Designing a minibinder for gamma-glutamylcyclotransferase

The target is gamma-glutamylcyclotransferase from Alphaproteobacteria.

Target sequence: MANSTMANSTILYFAYGSNMLLQRLIDRCPSARALGVAVAYCHYISFGLAGRDGSGKAVIIKSQDRDDCVFGVLFELAESELMDLDRFEIKYKRNDKFEVVMDGQNHLTTTYYVPKADIEIGLLPMDWYRDICVAGARQHGLDADYIAELEALIVRQDPDNAGHKYLQNLSIESL

Starting binder sequence: MDLEESLKALKRALRIMFFQAAAKNQEEALEFMREFREFFRALLSKEGDSEETEEIEEDFMDFFLELAREVMKEMKKRQ

In silico complex, binder last:
């Protein structure tokens, strides 16, 4: 292949919720490629962003406890696809200078967050949403104790499983 | 007692109150915590916008989020 002047403009994206599942992310950003497990130190997650059904979606929160961390997946994806990702993350705000550690090295990444004052208390994730997060975490081999905590989350059960599981077949059940 | 010490005392009292409430009904305790958080934001907004007021608001938003997390974690252990 010739030496192209067309730069490979990519960004680093830190996913810590349902976008950890590669198939789900590729459906939105076809260029996405997993680089490995990354850690956001001094952070924790809650499920304080309301979805359309009133259930909670993952939000990352800075913690005062130095022992808190969030495990996630660091992806590389085309910069041109970032606007597409923004459209799927419309209720979040984007941070393009979010620090994570992968393989002992610090990286400045793009991630999505909610301002603390806007984070809702008392929301529960839907069972299928939790399952997608667990599936992504297992797919990339996140810390086993961290995965166990995701599995143990108290969830809302989807009263119409057919509708929600129908949407999820694109990412999980295509094996 | 200065303001900083008063706020710390308030946090200690709230922690005790919400853990006691959660022991009776976790879901109701978290709902009351959300309501109290909104009440506290409204109270601070009446004091006007200053760097000090914004810092107190952010500090208490952190406190309520951390407290909700602790309440949920502790109640899991009792099951």

All structures and effects on binding described here are computed predictions, and none has been measured in an experiment.

Q: With the starting binder as the reference, what does E66R in helix 3 do?

A: Predicted binding stays about the same, so the change is dropped. The binder's Glu66 rests against the target's Tyr44, close to the negative charge of target Asp68. Arginine removes that pairing of like charges but only grazes target Tyr44 and Gln64, so reduced repulsion may be offset by poorer packing.

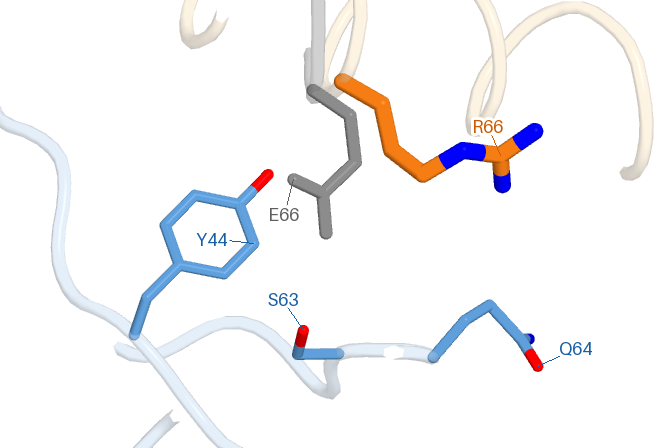
E66R is shown with the old side chain in gray, the new one in orange, and target Tyr44, Ser63 and Gln64 in blue. The close-ups each come from a single predicted structure, whose polar contacts are dashed; the text follows the consensus of the predictions, so the two can differ.

Q: What happens with A68D, also in helix 3?

A: The modelled interaction gets stronger, and this design becomes the reference. Like alanine, the binder's new Asp68 lies against target Ile121, but it also hydrogen bonds to the backbone of target Gly122. Binder Leu30 and Arg34 now meet that glycine too, Arg34 with a backbone hydrogen bond. Glycine leaves its backbone accessible, which probably suits a short hydrogen bond acceptor such as aspartate.

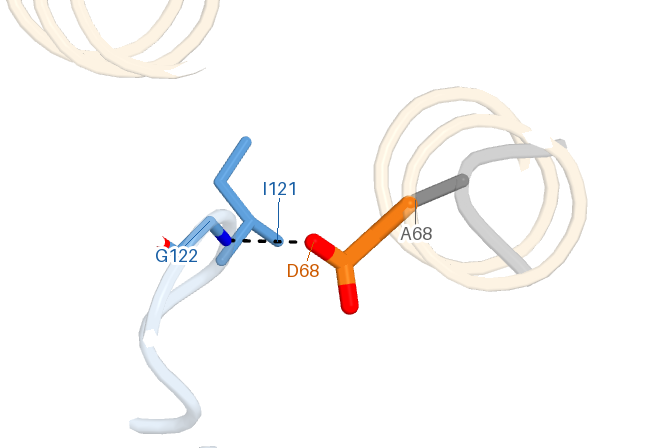
A68D is shown beside target Ile121 and Gly122.

Q: How do L30N and R34W in helix 2 fare together with E58W and M61Y in helix 3?

A: They are predicted to diminish binding greatly and are discarded. In the reference, binder Leu30 and Arg34 hold target Gly122, while binder Glu58 forms a salt bridge with target Lys116 and binder Met61 touches target Lys116 and Ala117. The variant cannot be placed reliably on the target. Added aromatic bulk and lost polar bonds are plausible causes, but no single change can be blamed.

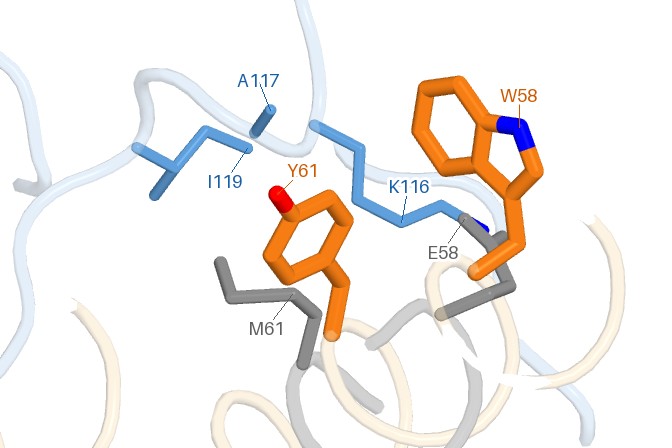
M61Y and E58W appear with target Lys116, Ala117 and Ile119.

Q: What is the effect of L65V in helix 3?

A: The modelled interaction is essentially unchanged, and the reference keeps leucine. The smaller valine still reaches target Lys116 and Ile119, although binder Glu58 and Met61 lose contact with that lysine. The Glu58 salt bridge therefore seems dispensable here.

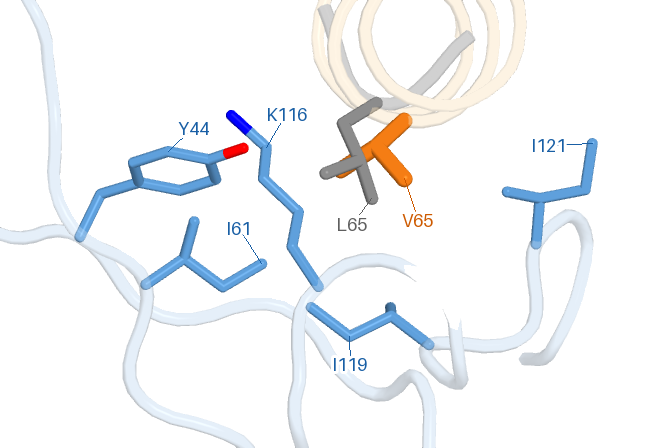
L65V is shown among target Tyr44, Ile61, Lys116, Ile119 and Ile121.

Q: What follows from R34F in helix 2 plus E58D, R69Y and M75F in helix 3?

A: The modelled interaction gets far weaker, so the reference stands. The changes remove the side chain that bonds to target Gly122 (Arg34), shorten a partner of target Lys116 (Glu58), take away the charge paired with target Asp68 (Arg69), and put a ring at a position facing target Ile154 (Met75). No dependable bound structure emerges, leaving the contribution of each unknown.

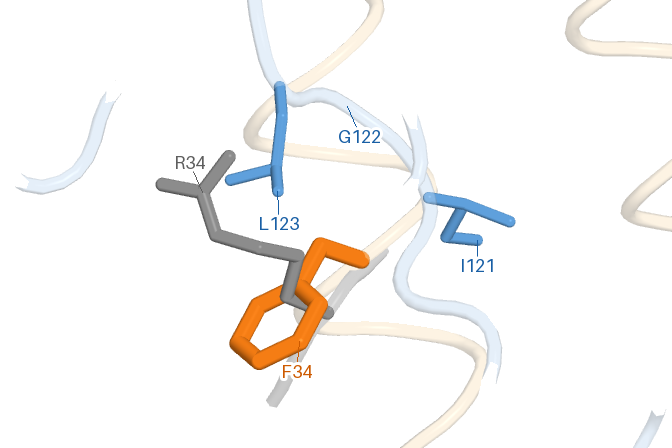
R34F appears next to target Ile121, Gly122 and Leu123.

Q: How does the design respond to R37Q in helix 2?

A: This change is predicted to boost binding greatly and is carried forward. Binder Arg37 hydrogen bonds to the backbone of target Ile119 and leans on target Ile121. Glutamine keeps those contacts and adds a bond to the Ile121 backbone. Its amide can both donate and accept hydrogen bonds, which likely suits an exposed loop backbone.

Other binder residues adjust as well. Glu27 gains a salt bridge with target Arg156, Met33 meets target Gly122, and Arg34 trades contact with target Ile121 for Leu123.

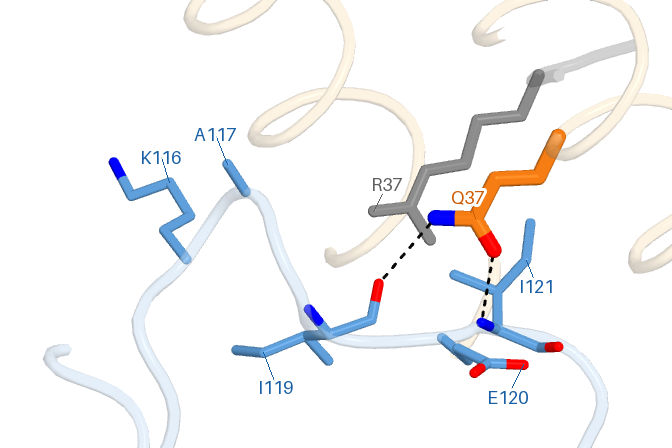
R37Q is shown with target Lys116, Ala117, Ile119, Glu120 and Ile121.

Q: What comes of R41K in helix 2 combined with M61A, L65V and M75L in helix 3?

A: The modelled interaction gets stronger, and all four changes enter the reference. Binder Lys41 keeps the backbone hydrogen bond to target Ala117 but gives up the one to Ile119. Binder Ala61 touches target Lys116 and Ala117, where methionine touches Lys116 and Ile119. The binder's Val65 retains leucine's contacts with target Ile61, Lys116 and Ile119, its Leu75 only brushes target Ile154, and its Glu58 loses the salt bridge to target Lys116. Smaller side chains may let the helices settle more comfortably, but the contacts do not clearly explain the gain or single out one change.

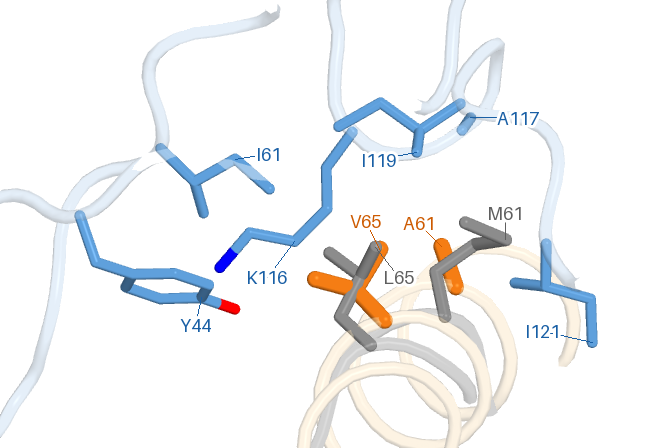
L65V and M61A appear among target Tyr44, Ile61, Lys116, Ala117, Ile119 and Ile121.

Q: What does D68P do in helix 3?

A: It is predicted to diminish binding sharply, and aspartate stays. Proline cannot reproduce the side-chain hydrogen bond from binder Asp68 to target Gly122, and it tends to distort a helix, here one lying against target Ile121. Both effects are inferences, since the variant's placement is uncertain.

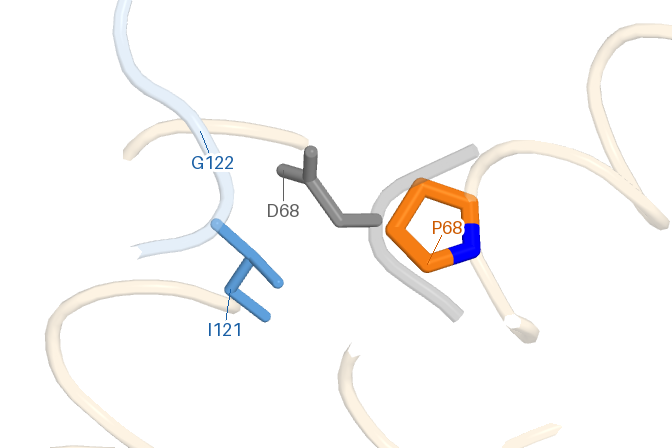
D68P is drawn with target Ile121 and Gly122.

Q: What about E27Q and L30Y in helix 2 with D68L and R69F in helix 3?

A: The modelled interaction becomes much weaker, and the set is rejected. In the reference, binder Glu27 and Arg69 form salt bridges with target Arg156 and Asp68, respectively. Binder Asp68 bonds to target Gly122, and binder Leu30 covers target Gly122 and Leu124. Losing those charges while adding bulk may be too disruptive, though there is no trustworthy bound arrangement to inspect.

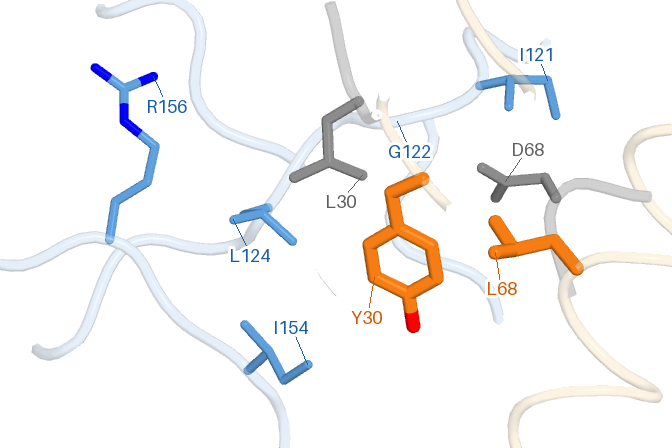
L30Y and D68L are shown with target Ile121, Gly122, Leu124, Ile154 and Arg156.

Q: How does L30I in helix 2 turn out?

A: It is predicted to diminish binding, so leucine remains. Both side chains contact target Gly122 and Leu124, but with isoleucine, binder Arg34 loses its hydrogen bond to that glycine. Isoleucine branches closer to the backbone and may fit this surface less well, despite being similarly hydrophobic.

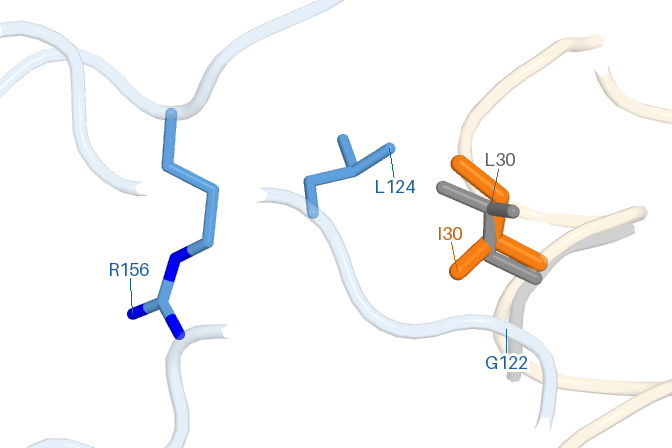
L30I appears beside target Gly122, Leu124 and Arg156.

Q: What is the result of N25D, in a binder loop?

A: Predicted binding holds level, and the change is not kept. Neither asparagine nor aspartate makes lasting contact with the target, which probably explains why the added charge matters little.

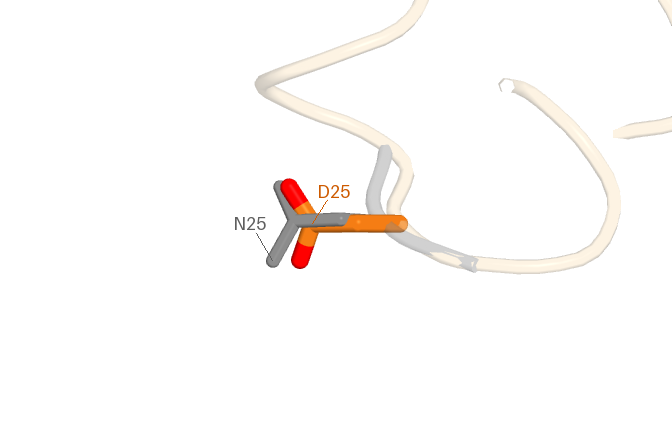
N25D is shown with no target residue near enough to draw.

Q: What does reversing a charge in helix 3 with E57K do?

A: The modelled interaction is about as strong as before, and the reference stands. Binder Glu57 only skims target Ala117, and lysine finds no steady partner, so there seems little to gain or lose.

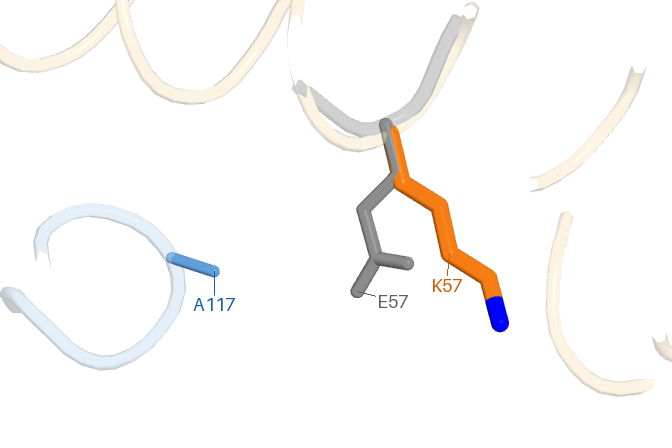
E57K is drawn near target Ala117.

Q: How does E51P, early in helix 3, affect the design?

A: This step leaves predicted binding much the same and is not adopted. Neither residue holds a contact with the target, although binder Glu57 now settles against target Ala117. Proline is generally easier to accommodate at the start of a helix than in its middle, which may account for the contrast with D68P.

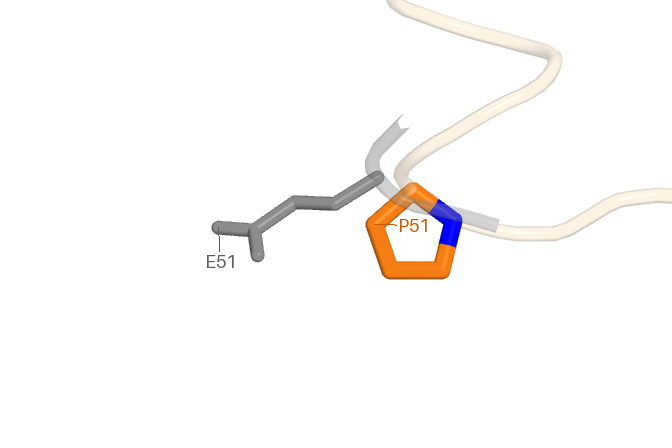
E51P is shown with no target residue in range.

Q: What happens when E27M, R34A and K41G in helix 2 join A61T in helix 3?

A: The modelled interaction gets weaker, and the changes are set aside. Binder Met27 cannot keep the salt bridge to target Arg156, while binder Ala34 and Gly41 lose the backbone hydrogen bonds to target Gly122 and Ala117, respectively. Binder Met33 also leaves target Gly122, though Thr61 preserves alanine's contacts. The polar losses may add up, and glycine may loosen the helix, but this step cannot separate the effects.

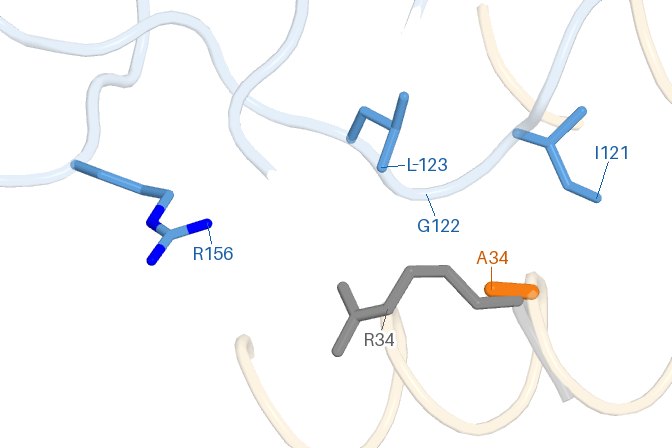
R34A appears with target Ile121, Gly122, Leu123 and Arg156.

Q: What does R34G in helix 2 do on its own?

A: Predicted binding hardly moves, and the reference keeps arginine. Binder Arg34 bonds to the backbone of target Gly122 and touches Leu123, but it also sits near the positive target Arg156. Glycine makes only a glancing contact with target Ile121, and the binder's Glu27 salt bridge disappears too. Relief from charge repulsion may balance these losses.

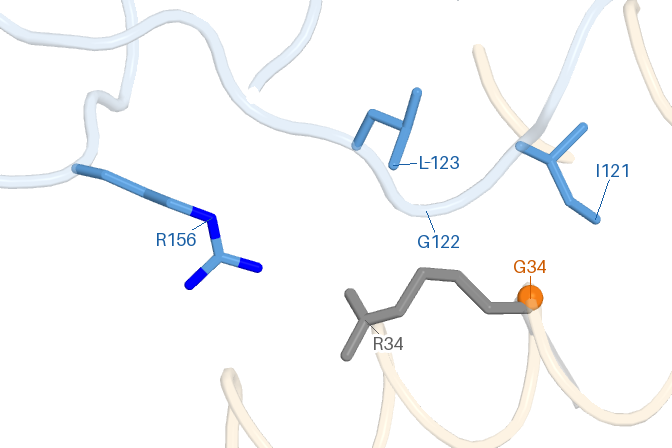
R34G is shown facing target Ile121, Gly122, Leu123 and Arg156.

Q: And R34K, at the same position?

A: The modelled interaction stays comparable, so the change is not taken up. Lysine still lies against target Gly122 and Leu123, near Arg156, but lacks arginine's backbone hydrogen bond. That bond appears to matter little, so its loss alone is unlikely to explain the L30I result.

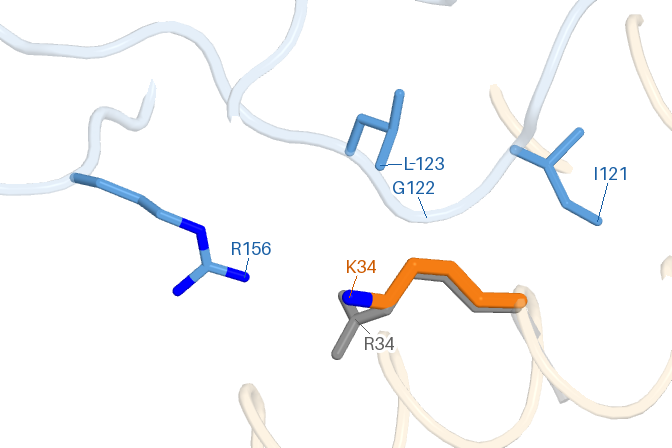
R34K is drawn alongside target Ile121, Gly122, Leu123 and Arg156.

Q: What is the effect of L30K in helix 2?

A: It is predicted to diminish binding severely and is discarded. Lysine reaches target Gly122 and Leu124 as leucine does, but binder Glu27 loses its salt bridge to target Arg156, binder Arg34 is no longer near that arginine, and binder Met33 leaves target Gly122. A positive charge is probably unwelcome on this nonpolar patch close to Arg156.

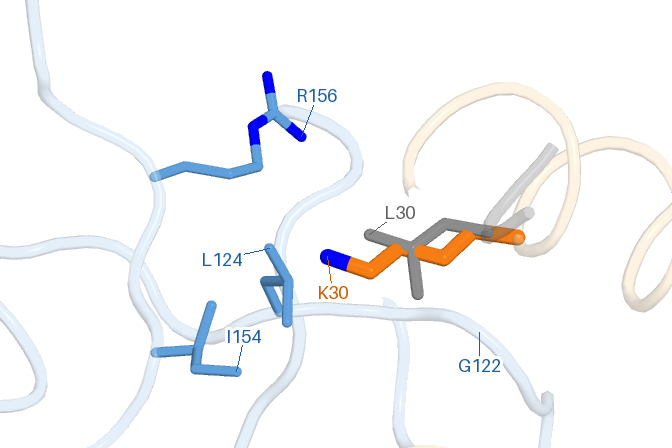
L30K appears with target Gly122, Leu124, Ile154 and Arg156.

Q: How does M72Q in helix 3 fare?

A: No clear difference in binding is predicted, and methionine stays. Binder Met72 rests on target Gly122 and Leu124, whereas glutamine hydrogen bonds to the backbone of target Leu123. Exchanging nonpolar packing for a polar bond seems a roughly even trade here.

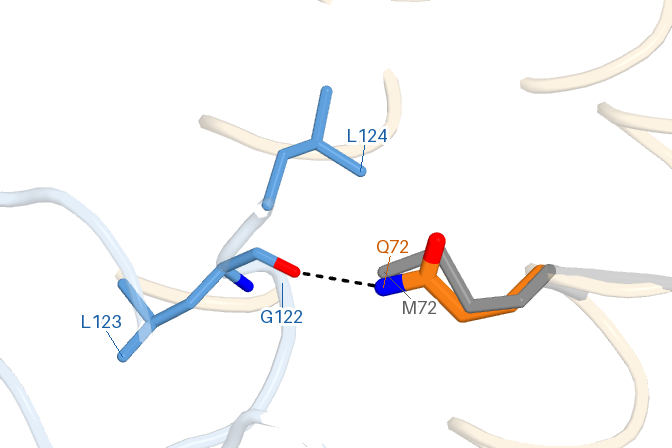
M72Q is shown beside target Gly122, Leu123 and Leu124.

The best design overall carries R37Q, R41K, M61A, L65V, A68D and M75L. Its modelled interaction is far stronger than that of the starting binder, and its interface is predicted with confidence.

Final binder sequence: MDLEESLKALKRALRIMFFQAAAKNQEEALEFMREFQEFFKALLSKEGDSEETEEIEEDFADFFVELDREVMKELKKRQ

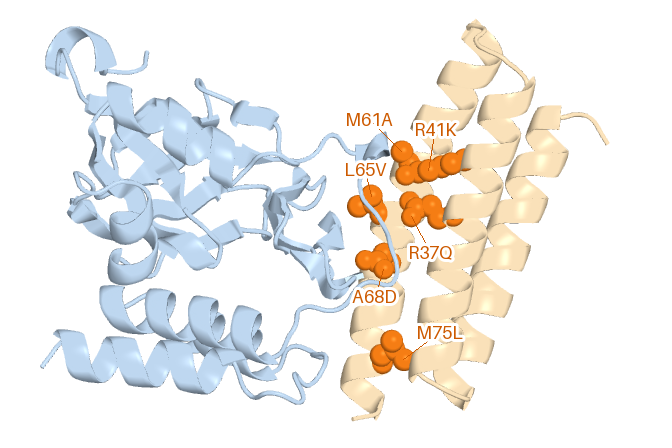
The final complex shows the target in pale blue and the binder in pale orange, with side chains that differ from the start as orange spheres.

The predictions favor a binder that grips the target's Lys116 to Leu124 stretch with helices 2 and 3, bonding to its exposed backbone while covering its nonpolar side chains. The clearest support is for glutamine at binder position 37, facing the backbone of target Ile119 and Ile121, and aspartate at binder position 68, facing target Gly122. Leucine is preferred at binder position 30, against target Gly122 and Leu124, while binder Met33 and Phe64 help enclose target Ile121. Binder Lys41, Ala61, Val65 and Leu75 are favored as a group, with the small nonpolar residues at 61 and 65 lying against target Lys116.

Around this center, binder Glu27, Asp62 and Arg69 offer opposite charges to target Arg156, Lys116 and Asp68, respectively, although none is changed on its own. Binder positions 25, 34, 51, 57, 66 and 72 tolerate the single changes tried. The predictions argue against lysine or isoleucine at position 30, proline at position 68, and sets of changes that bring aromatic bulk into the interface while stripping away its polar contacts.